# Editing an antibody against a phage protein

The starting design is an antibody Fv that sits against a mostly helical patch of its target, a phage protein from Enterobacteriaceae.

Target sequence: MAESVIKDNAVMHQKKYPKGCLFKSLQLRTSMRDMPFIYRVEMISKTNDSVTMGFRKSPGEAERLYNDIASLSPSEIESAFGSMA

Starting design: VH: QVQLVQSGAEVKKPGASVKVSCKASGYTSDIDPIHWVRQAPGQGLEWMGYIVMRFGTAKYNEKFKGKATMTSDTSASTAYMELSSLRSDDTAVYYCARQTGPSVKLDYWGQGTTVTVSS VL: DIVMTQSPSTLSASVGDRVTITCKASQSISSKLAWYQQKPGKAPKLLISDASTLQSGVPSRFSGSGSGTEFTLTISSLQPDDFATYFCQQVNKLPFTFGQGTKLEIK

Predicted structure:
């Protein structure tokens, strides 16, 4: 199988939050700084700054982290990450 | 009832490292931040950072970047702080404290862990 | 970093006195301030959050007020159990800095 070309800083998954929420979106991105390849989960602030939630080495682990954060209620997001916004 | 129990006192030589544990018990949320605060002998309180145990997401006071590393083990309901390249001015009591809910306030505190660095 | 300056550094008072401790922030912190009590050899104890919200189980003789840059902790009638060191903490902007402390001593 030909190796897929992985674009640096590509958005693999995204959840957009409603306008009244603390963050604009949650994203899973690629990060091709070094070998081996890193996946980054981050919140995007209302000022478009990124707040890193974590890095993972595999897409499966990254997707699990992304989905776990994506399942949080607005109140839980505020408790866990409000100080980072 | 929420309780934070920290590991015991440590005596270390300069250049060593130490890992302090903070076990949360009772009806606790692993998404509420666990903060780390130090107090050097006869001194005030100094905020070091916090970690969200479920995700391992940490935020550091810049003063302690490179000195402190915060980790967690969610299956053990335990937060850890590792201090590297210890020096005598790292001698302090290290507290973990819990923020309950979105309002930042440290409403539950561990008993503190004394780290003494001496030659 | 936001600098929190407490005054006085040491306060001598008698049982029954009304005591006021002040905390000033180097920039506005809205009402994002907590007060803690610490006794020798013990962890700090939260007294007040959000400048004025009394923590459950804290005696009603404790109160807090202020917003912006100036905040006060008041003990309306000092009791023997209140002799301790008191710290403010701003929680508006990282890093969440503490004041240097106020030691409340028996006169």
């Amino acid at each position: 199988m030909a190796e897929s070309v992985i674009k640096d800083n590509a958005v693999m998954h995204q959840k957009k939050y409603p306008k009244g929420c603390l963050f604009k979106s949650l994203q899973l991105r690629t990060s091709m700084r070094d070998m081996p390849f890193i996946y980054r989960v981050e919140m995007i602030s209302k000022t478009n700054d990124s707040v890193t939630m974590g890095f993972r080495k595999s897409p499966g682990e990254a997707e699990r982290l992304y989905n776990d954060i994506a399942s949080l209620s607005p109140s839980e997001i505020e408790s866990a990450f409000g100080s980072m916004a | 009832q929420v309780q934070l129990v920290q590991s015991g006192a440590e005596v270390k030589k300069p250049g060593a490292s130490v890992k302090v544990s903070c076990k949360a018990s009772g009806y606790t949320s692993d998404i509420d931040p666990i903060h780390w605060v130090r107090q050097a002998p006869g001194q005030g309180l100094e905020w070091m950072g916090y970690i969200v145990m479920r995700f391992g997401t940490a935020k550091y006071n810049e003063k302690f970047k490179g000195k402190a590393t915060m980790t967690s083990d969610t299956s053990a309901s335990t937060a850890y702080m590792e201090l590297s390249s210890l020096r005598s001015d790292d001698t302090a009591v290290y507290y973990c404290a819990r923020q309950t809910g979105p309002s930042v306030k440290l409403d539950y505190w561990g008993q503190g862990t004394t780290v003494t660095v001496s030659s | 970093d936001i600098v929190m300056t407490q005054s006085p550094s040491t306060l001598s008072a008698s049982v029954g006195d009304r005591v006021t401790i002040t905390c000033k922030a180097s920039q506005s912190i809205s009402s994002k301030l907590a007060w803690y009590q610490q006794k020798p050899g013990k962890a700090p104890k939260l007294l007040i959050s959000d400048a004025s919200t009394l923590q459950s189980g804290v005696p009603s003789r404790f109160s807090g007020s202020g917003s912006g840059t100036e905040f006060t902790l008041t003990i309306s009638s000092l009791q023997p159990d209140d002799f301790a060191t008191y710290f403010c903490q701003q929680v508006n902007k990282l890093p969440f800095t503490f004041g240097q402390g106020t030691k409340l001593e028996i006169k």

Numbering is sequential along each chain. Antibody residues are marked heavy or light; all others belong to the target.

The CDR-H2 loop supplies most contacts. Heavy Phe55 nestles among largely hydrophobic side chains, heavy Arg54 pairs with Asp68, and heavy Thr57 reaches a strand at Met53. All structures and outcomes here are computed predictions, untested by experiment. Each variant is made from, and compared with, the best design so far, called the parent.

## 1. Heavy 33 and 55

Problem: Heavy Pro33 grazes Ser79 and Ala80; heavy Phe55 contacts Leu65, Asp68, Ile69, Leu72 and Phe81. Does predicted binding improve with phenylalanine in place of heavy Pro33 and tyrosine in place of heavy Phe55?

Solution: No, it declines sharply. No reliable binding position emerges. Added bulk or a buried hydroxyl could be responsible.

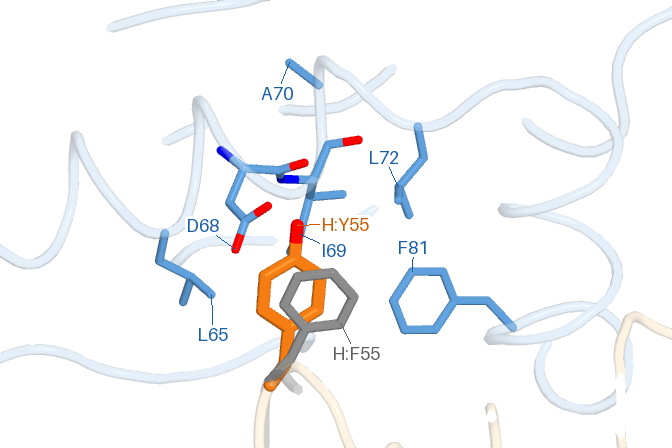
Tyrosine (orange) in place of heavy Phe55 (gray), overlaid on the parent's pose, with target Leu65, Ile69, Leu72 and Phe81 (blue). These views use one predicted model apiece and draw its polar contacts as dashes; the text counts only contacts that most of the models share.

## 2. Heavy 50 and light 94

Problem: Heavy Tyr50 rests against Ser83 and Met84; light Leu94 brushes Ser83. Would binding be better or worse with serine and threonine in their respective places?

Solution: Better, by prediction, and this becomes the parent. Both new residues make only faint contact, but heavy Pro33 now meets Ala80, heavy Val52 meets Phe81, and heavy Lys59 meets Met84. Removing the ring may let its neighbours settle closer.

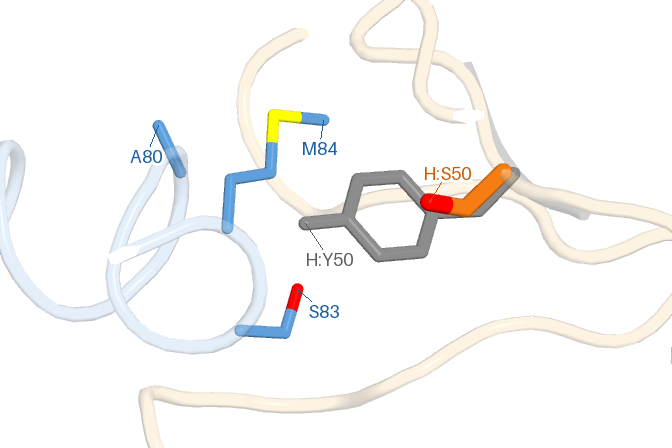
Serine in place of heavy Tyr50, with target Ala80, Ser83 and Met84.

## 3. Heavy 53 and 58

Problem: Heavy Met53 has no stable contact; heavy Ala58 skims Met84. Would isoleucine in place of heavy Met53 and proline in place of heavy Ala58 be a step backward?

Solution: Yes, predicted binding worsens. Neither position gains contact, while heavy Val52 and heavy Thr57 lose Phe81. Proline's constrained backbone may distort the loop.

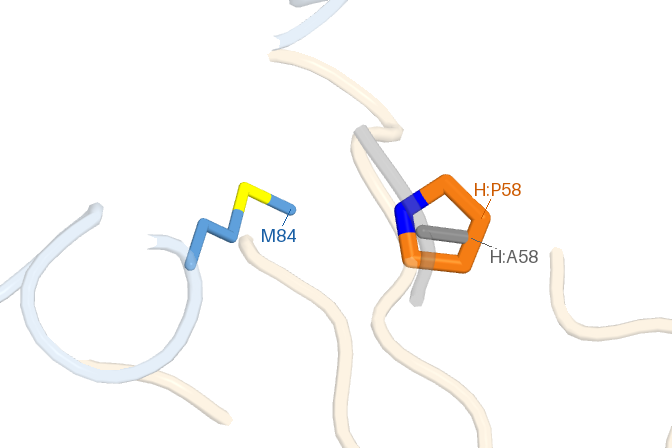
Proline in place of heavy Ala58, with target Met84.

## 4. Heavy 59 and light 94

Problem: Heavy Lys59 leans on Met84; light Thr94 grazes Ser83. What would you expect from serine in place of heavy Lys59 and arginine in place of light Thr94?

Solution: Stronger binding is predicted, and both edits carry forward. Both residues contact Met84, and the arginine hydrogen-bonds to its backbone. Arginine's reach and donor groups plausibly help, though the serine may contribute.

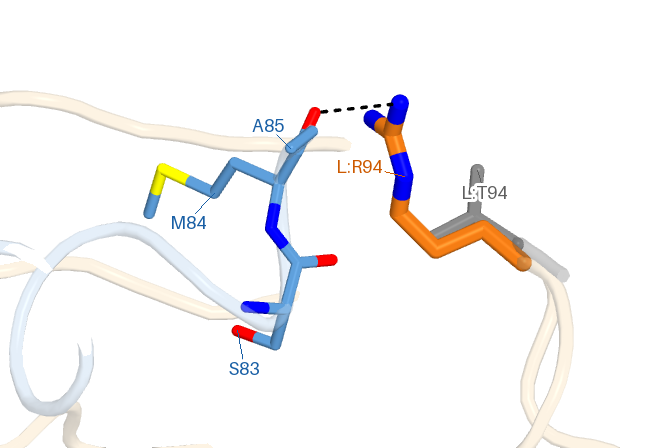
Arginine in place of light Thr94, with target Ser83, Met84 and Ala85.

## 5. Heavy 59 and light 94

Problem: Both positions contact Met84, the arginine also bonding to its backbone. Does binding improve with lysine in place of heavy Ser59 and leucine in place of light Arg94?

Solution: No, predicted binding declines. Lysine keeps the contact, but leucine only brushes Ser83 and Met84. Its side chain cannot donate a hydrogen bond, a likely cost.

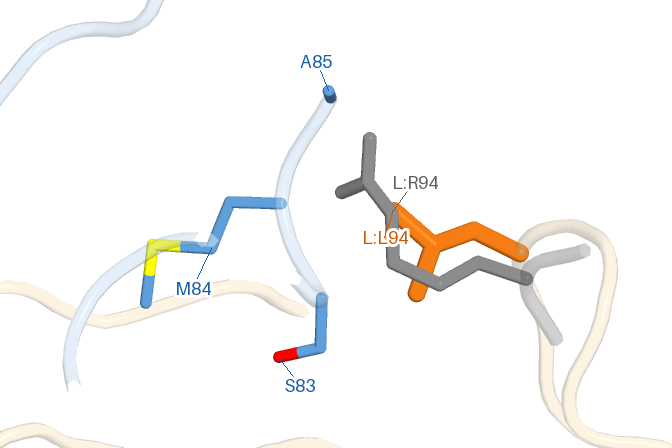
Leucine in place of light Arg94, with target Ser83, Met84 and Ala85.

## 6. Heavy 31 and 99

Problem: Heavy Ile31 lies against Glu76; heavy Gln99 skims Ser79 and Ser83. Would binding be better or worse with valine and serine in their respective places?

Solution: Worse, by prediction. Valine contacts Glu76 and Ala80, while serine makes no lasting contact. Heavy Asp32 and the heavy Gly101 backbone gain hydrogen bonds to Ser79, but heavy Val104 loses Ser83. Lost packing may outweigh the new bonds.

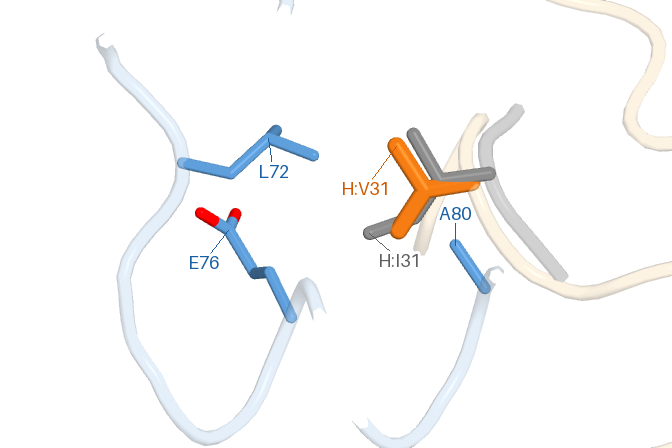
Valine in place of heavy Ile31, with target Leu72, Glu76 and Ala80.

## 7. Heavy 50 and 55

Problem: Heavy Ser50 grazes Met84; heavy Phe55 occupies the patch around Ile69. Would tyrosine and histidine in their respective places be a step backward?

Solution: Yes, a large one in predicted binding, with no dependable docked structure. The smaller, more polar histidine probably suits this patch poorly, and tyrosine may add crowding.

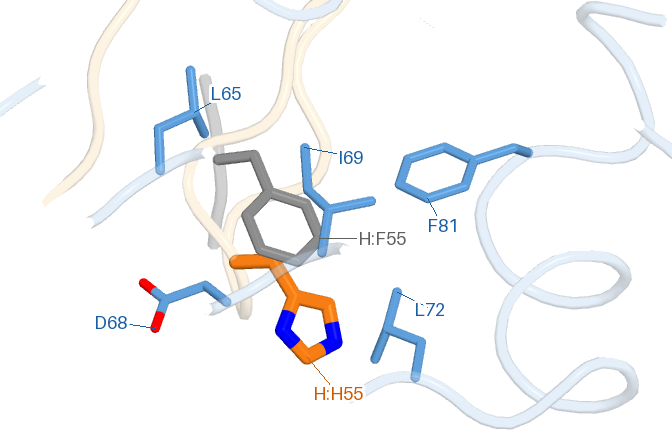
Histidine in place of heavy Phe55, with target Leu65, Ile69, Leu72 and Phe81.

## 8. Heavy 50 and 57

Problem: Heavy Ser50 brushes Met84; heavy Thr57 hydrogen-bonds to the target's Met53 backbone and contacts Met53, Phe81 and Met84. What should tyrosine in place of each do to binding?

Solution: Weaken it greatly, the prediction says. The antibody cannot be placed confidently. Two large rings probably overcrowd the area around Met84.

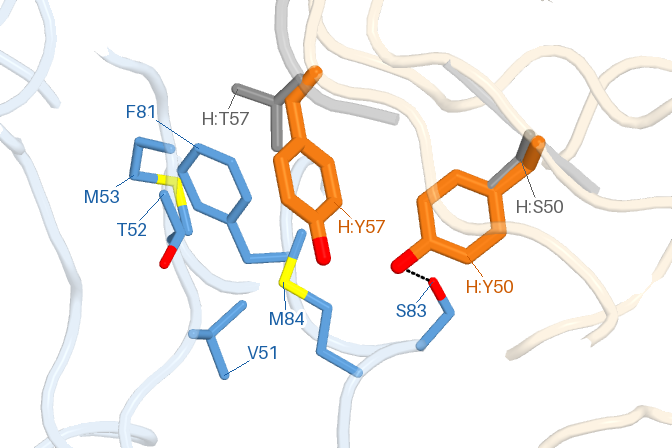
Tyrosines in place of heavy Thr57 and heavy Ser50, with target Met53, Phe81 and Met84.

## 9. Heavy 31 and 50

Problem: Heavy Ile31 contacts Glu76; heavy Ser50 skims Met84. Does binding improve with threonine in place of heavy Ile31 and tyrosine in place of heavy Ser50?

Solution: No, predicted binding falls steeply. Threonine makes only glancing contacts. Tyrosine regains Ser83 and Met84, but heavy Val52 loses Phe81 and heavy Val104 loses Ser83. The ring may prop the surfaces apart.

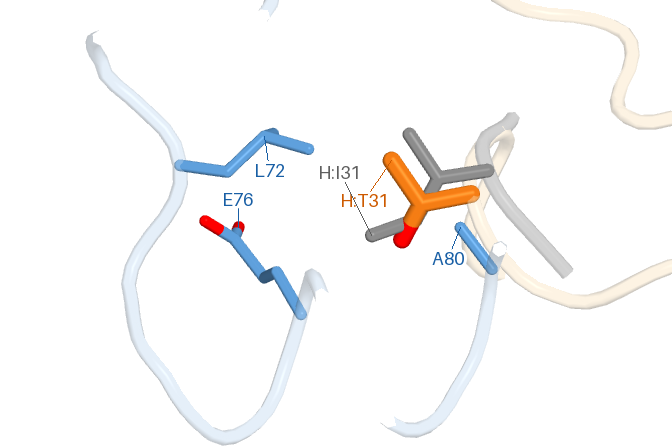
Threonine in place of heavy Ile31, with target Leu72, Glu76 and Ala80.

## 10. Heavy 54 and 101

Problem: Heavy Arg54 forms a salt bridge with Asp68; heavy Gly101 grazes Ser79. Would binding be better or worse with glycine and serine in their respective places?

Solution: Far worse, as computed, with no convincing complex. Glycine cannot pair with Asp68 and may loosen the loop, although the serine could also hurt.

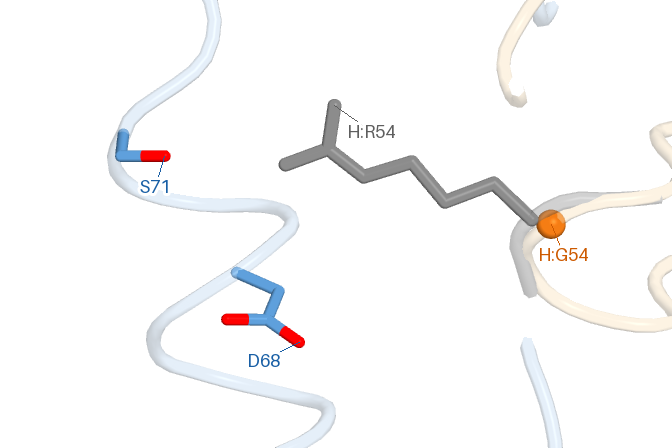
Glycine in place of heavy Arg54, with target Asp68 and Ser71.

## 11. Heavy 50 and 54

Problem: Heavy Ser50 brushes Met84; heavy Arg54 pairs with Asp68. Would aspartate in place of heavy Ser50 and histidine in place of heavy Arg54 be a step backward?

Solution: Yes, modelled binding worsens greatly, and placement is uncertain. Histidine, shorter and mostly neutral, probably cannot keep the salt bridge, while aspartate may bury a charge.

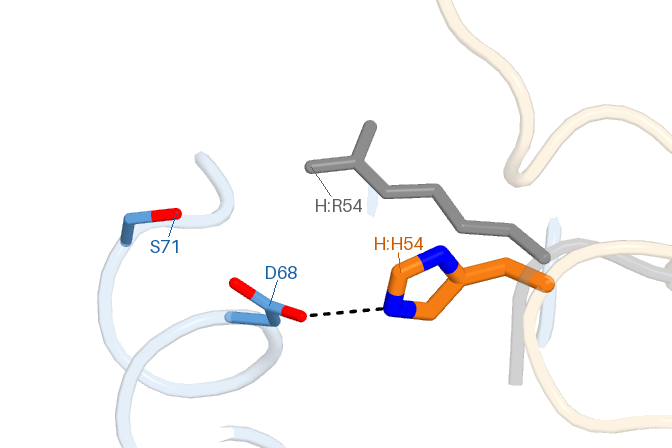
Histidine in place of heavy Arg54, with target Asp68 and Ser71.

## 12. Heavy 33 and 102

Problem: Heavy Pro33 rests on Ala80, and heavy Pro102 on Glu78. What would you expect from tyrosine and asparagine in their respective places?

Solution: Much weaker predicted binding, without a trustworthy arrangement. An aromatic ring may not fit beside Ala80, and losing both prolines may relax the loops.

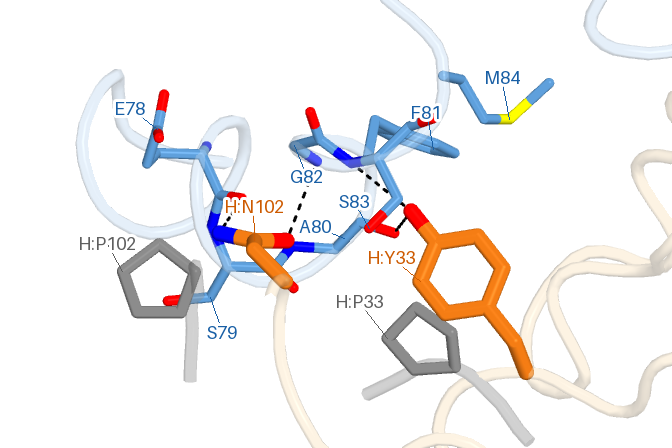
Asparagine in place of heavy Pro102 and tyrosine in place of heavy Pro33, with target Glu78 through Met84.

## 13. Heavy 31 and 59

Problem: Heavy Ile31 contacts Glu76; heavy Ser59 contacts Met84. Does binding improve with valine in place of heavy Ile31 and lysine in place of heavy Ser59?

Solution: No, computed binding declines. Lysine keeps Met84, heavy Val52 gains it, and heavy Gln99 hydrogen-bonds to Ser83. However, the new valine only skims Leu72, Ser79 and Ala80, suggesting that isoleucine's extra carbon helps.

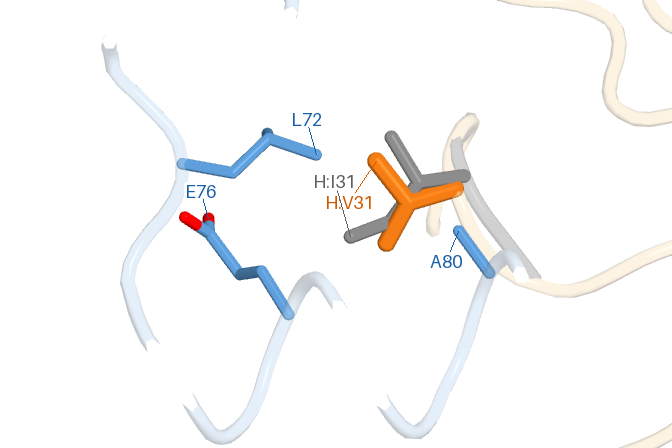
Valine in place of heavy Ile31, with target Leu72, Glu76 and Ala80.

## 14. Heavy 52 and light 94

Problem: Heavy Val52 sits against Ala80 and Phe81; light Arg94 contacts Met84 and bonds to its backbone. Would binding be better or worse with glycine and glutamine in their respective places?

Solution: Far worse, by prediction, with no reliable fit. Glycine probably leaves a cavity, and glutamine may fall short of the backbone.

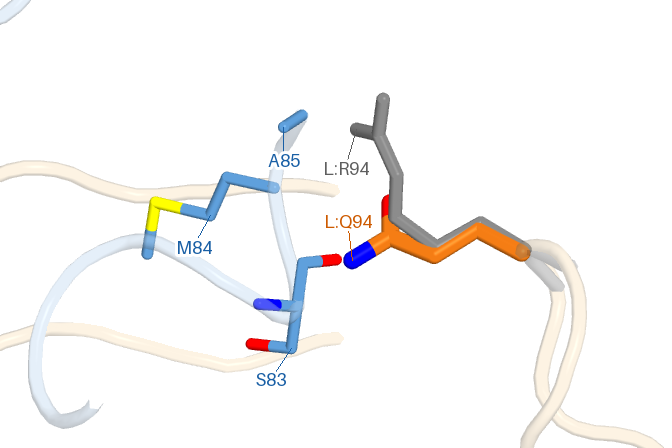
Glutamine in place of light Arg94, overlaid on the parent's pose, with target Ser83, Met84 and Ala85.

## 15. Heavy 101 and light 96

Problem: Heavy Gly101 grazes Ser79; light Phe96 presses against Ser83. Would phenylalanine in place of heavy Gly101 and valine in place of light Phe96 be a step backward?

Solution: Yes, predicted binding worsens sharply. The new ring contacts Ser79, but valine loses Ser83 and light Arg94 loses its hydrogen bond. The light chain's loosened hold probably outweighs the gain.

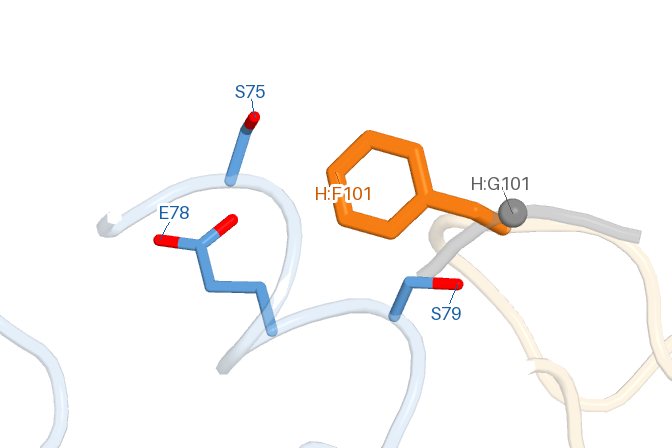
Phenylalanine in place of heavy Gly101, with target Ser75, Glu78 and Ser79.

## 16. Heavy 52 and 101

Problem: Heavy Val52 contacts Ala80 and Phe81; heavy Gly101 brushes Ser79. What should leucine and serine in their respective places do to binding?

Solution: They are expected to weaken it greatly, and no credible complex emerges. Leucine may overfill a snug space, or CDR-H3 may need glycine's backbone freedom.

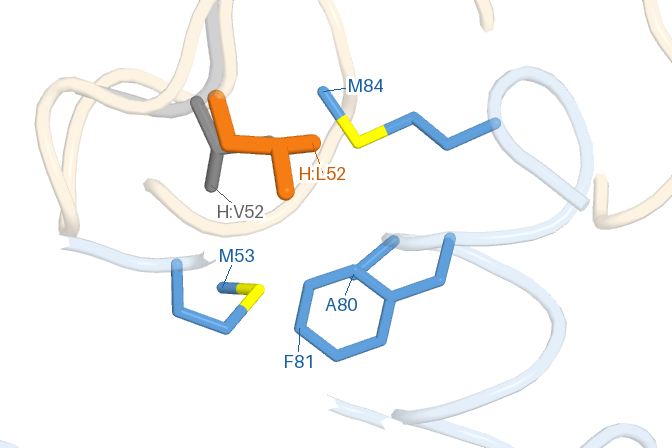
Leucine in place of heavy Val52, with target Met53, Ala80, Phe81 and Met84.

## 17. Heavy 102 and light 94

Problem: Heavy Pro102 touches Glu78; light Arg94 contacts Met84 and bonds to its backbone. Does binding improve with lysine and leucine in their respective places?

Solution: No, predicted binding is on a par, and the parent stays. Lysine contacts Ser75 and forms a salt bridge with Glu78. Leucine contacts Met84 without the hydrogen bond, so gain and loss may cancel.

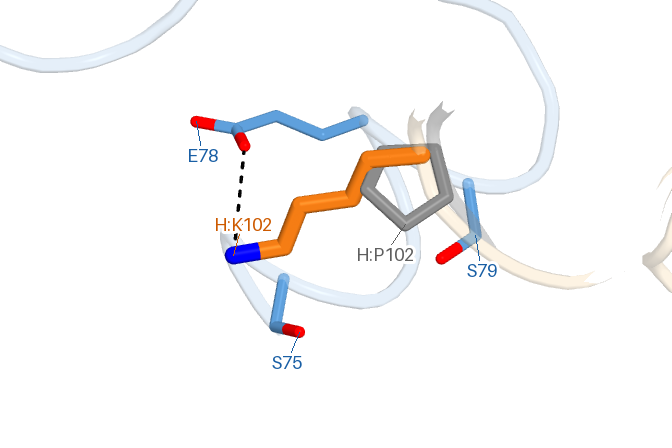
Lysine in place of heavy Pro102, with target Ser75, Glu78 and Ser79.

## 18. Heavy 57 and light 94

Problem: Heavy Thr57 and light Arg94 hydrogen-bond to the target backbone at Met53 and Met84. Would binding be better or worse with isoleucine and leucine in their respective places?

Solution: Far worse, as modelled. Isoleucine keeps threonine's packing, but leucine only grazes Ser83, and both bonds vanish. Heavy Ser59 also loses Met84, and heavy Val104 loses Ser83. Hydrophobic contact alone seems insufficient here.

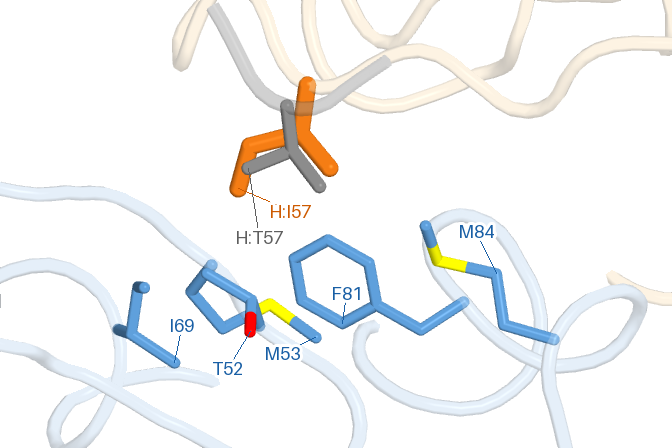
Isoleucine in place of heavy Thr57, with target Met53, Phe81 and Met84.

## What this target wants

The best design is variant 4: VH: QVQLVQSGAEVKKPGASVKVSCKASGYTSDIDPIHWVRQAPGQGLEWMGSIVMRFGTASYNEKFKGKATMTSDTSASTAYMELSSLRSDDTAVYYCARQTGPSVKLDYWGQGTTVTVSS VL: DIVMTQSPSTLSASVGDRVTITCKASQSISSKLAWYQQKPGKAPKLLISDASTLQSGVPSRFSGSGSGTEFTLTISSLQPDDFATYFCQQVNKRPFTFGQGTKLEIK

It carries serine in place of heavy Tyr50, serine in place of heavy Lys59 and arginine in place of light Leu94. Its predicted binding is far better than the starting design's, with moderate confidence in the interface.

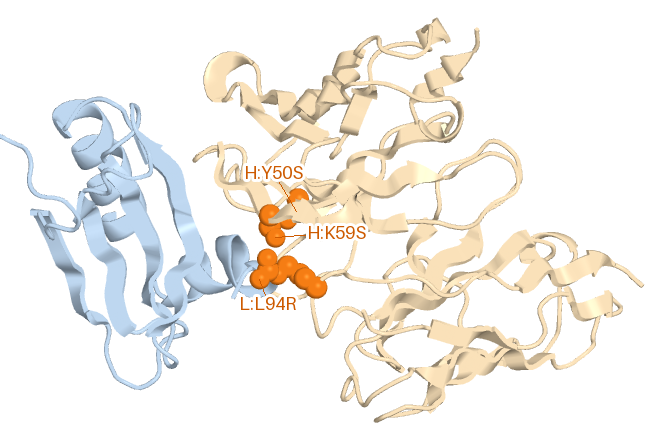
The final complex, with the target pale blue, the antibody pale orange and side chains changed from the start as orange spheres.

Because edits come in pairs, preferences at single positions are inferences. The predictions favor a closely fitted hydrophobic centre: heavy Phe55 among Leu65, Ile69, Leu72 and Phe81, with compact heavy Val52 and heavy Pro33 against Ala80. Around it, heavy Ile31 meets Glu76, while heavy Val104 and light Phe96 cover Ser83.

They also favor well-placed polar anchors: positive heavy Arg54 opposite Asp68, and heavy Thr57 and light Arg94 bonding to the target backbone. Small residues suit heavy positions 50, 59 and 101, while heavy position 102 appears to accept proline or lysine. They disfavor aromatic bulk at heavy positions 33, 50 and 57, more polar rings at heavy position 55, shorter side chains at heavy position 31, and giving up an anchor without a compensating interaction.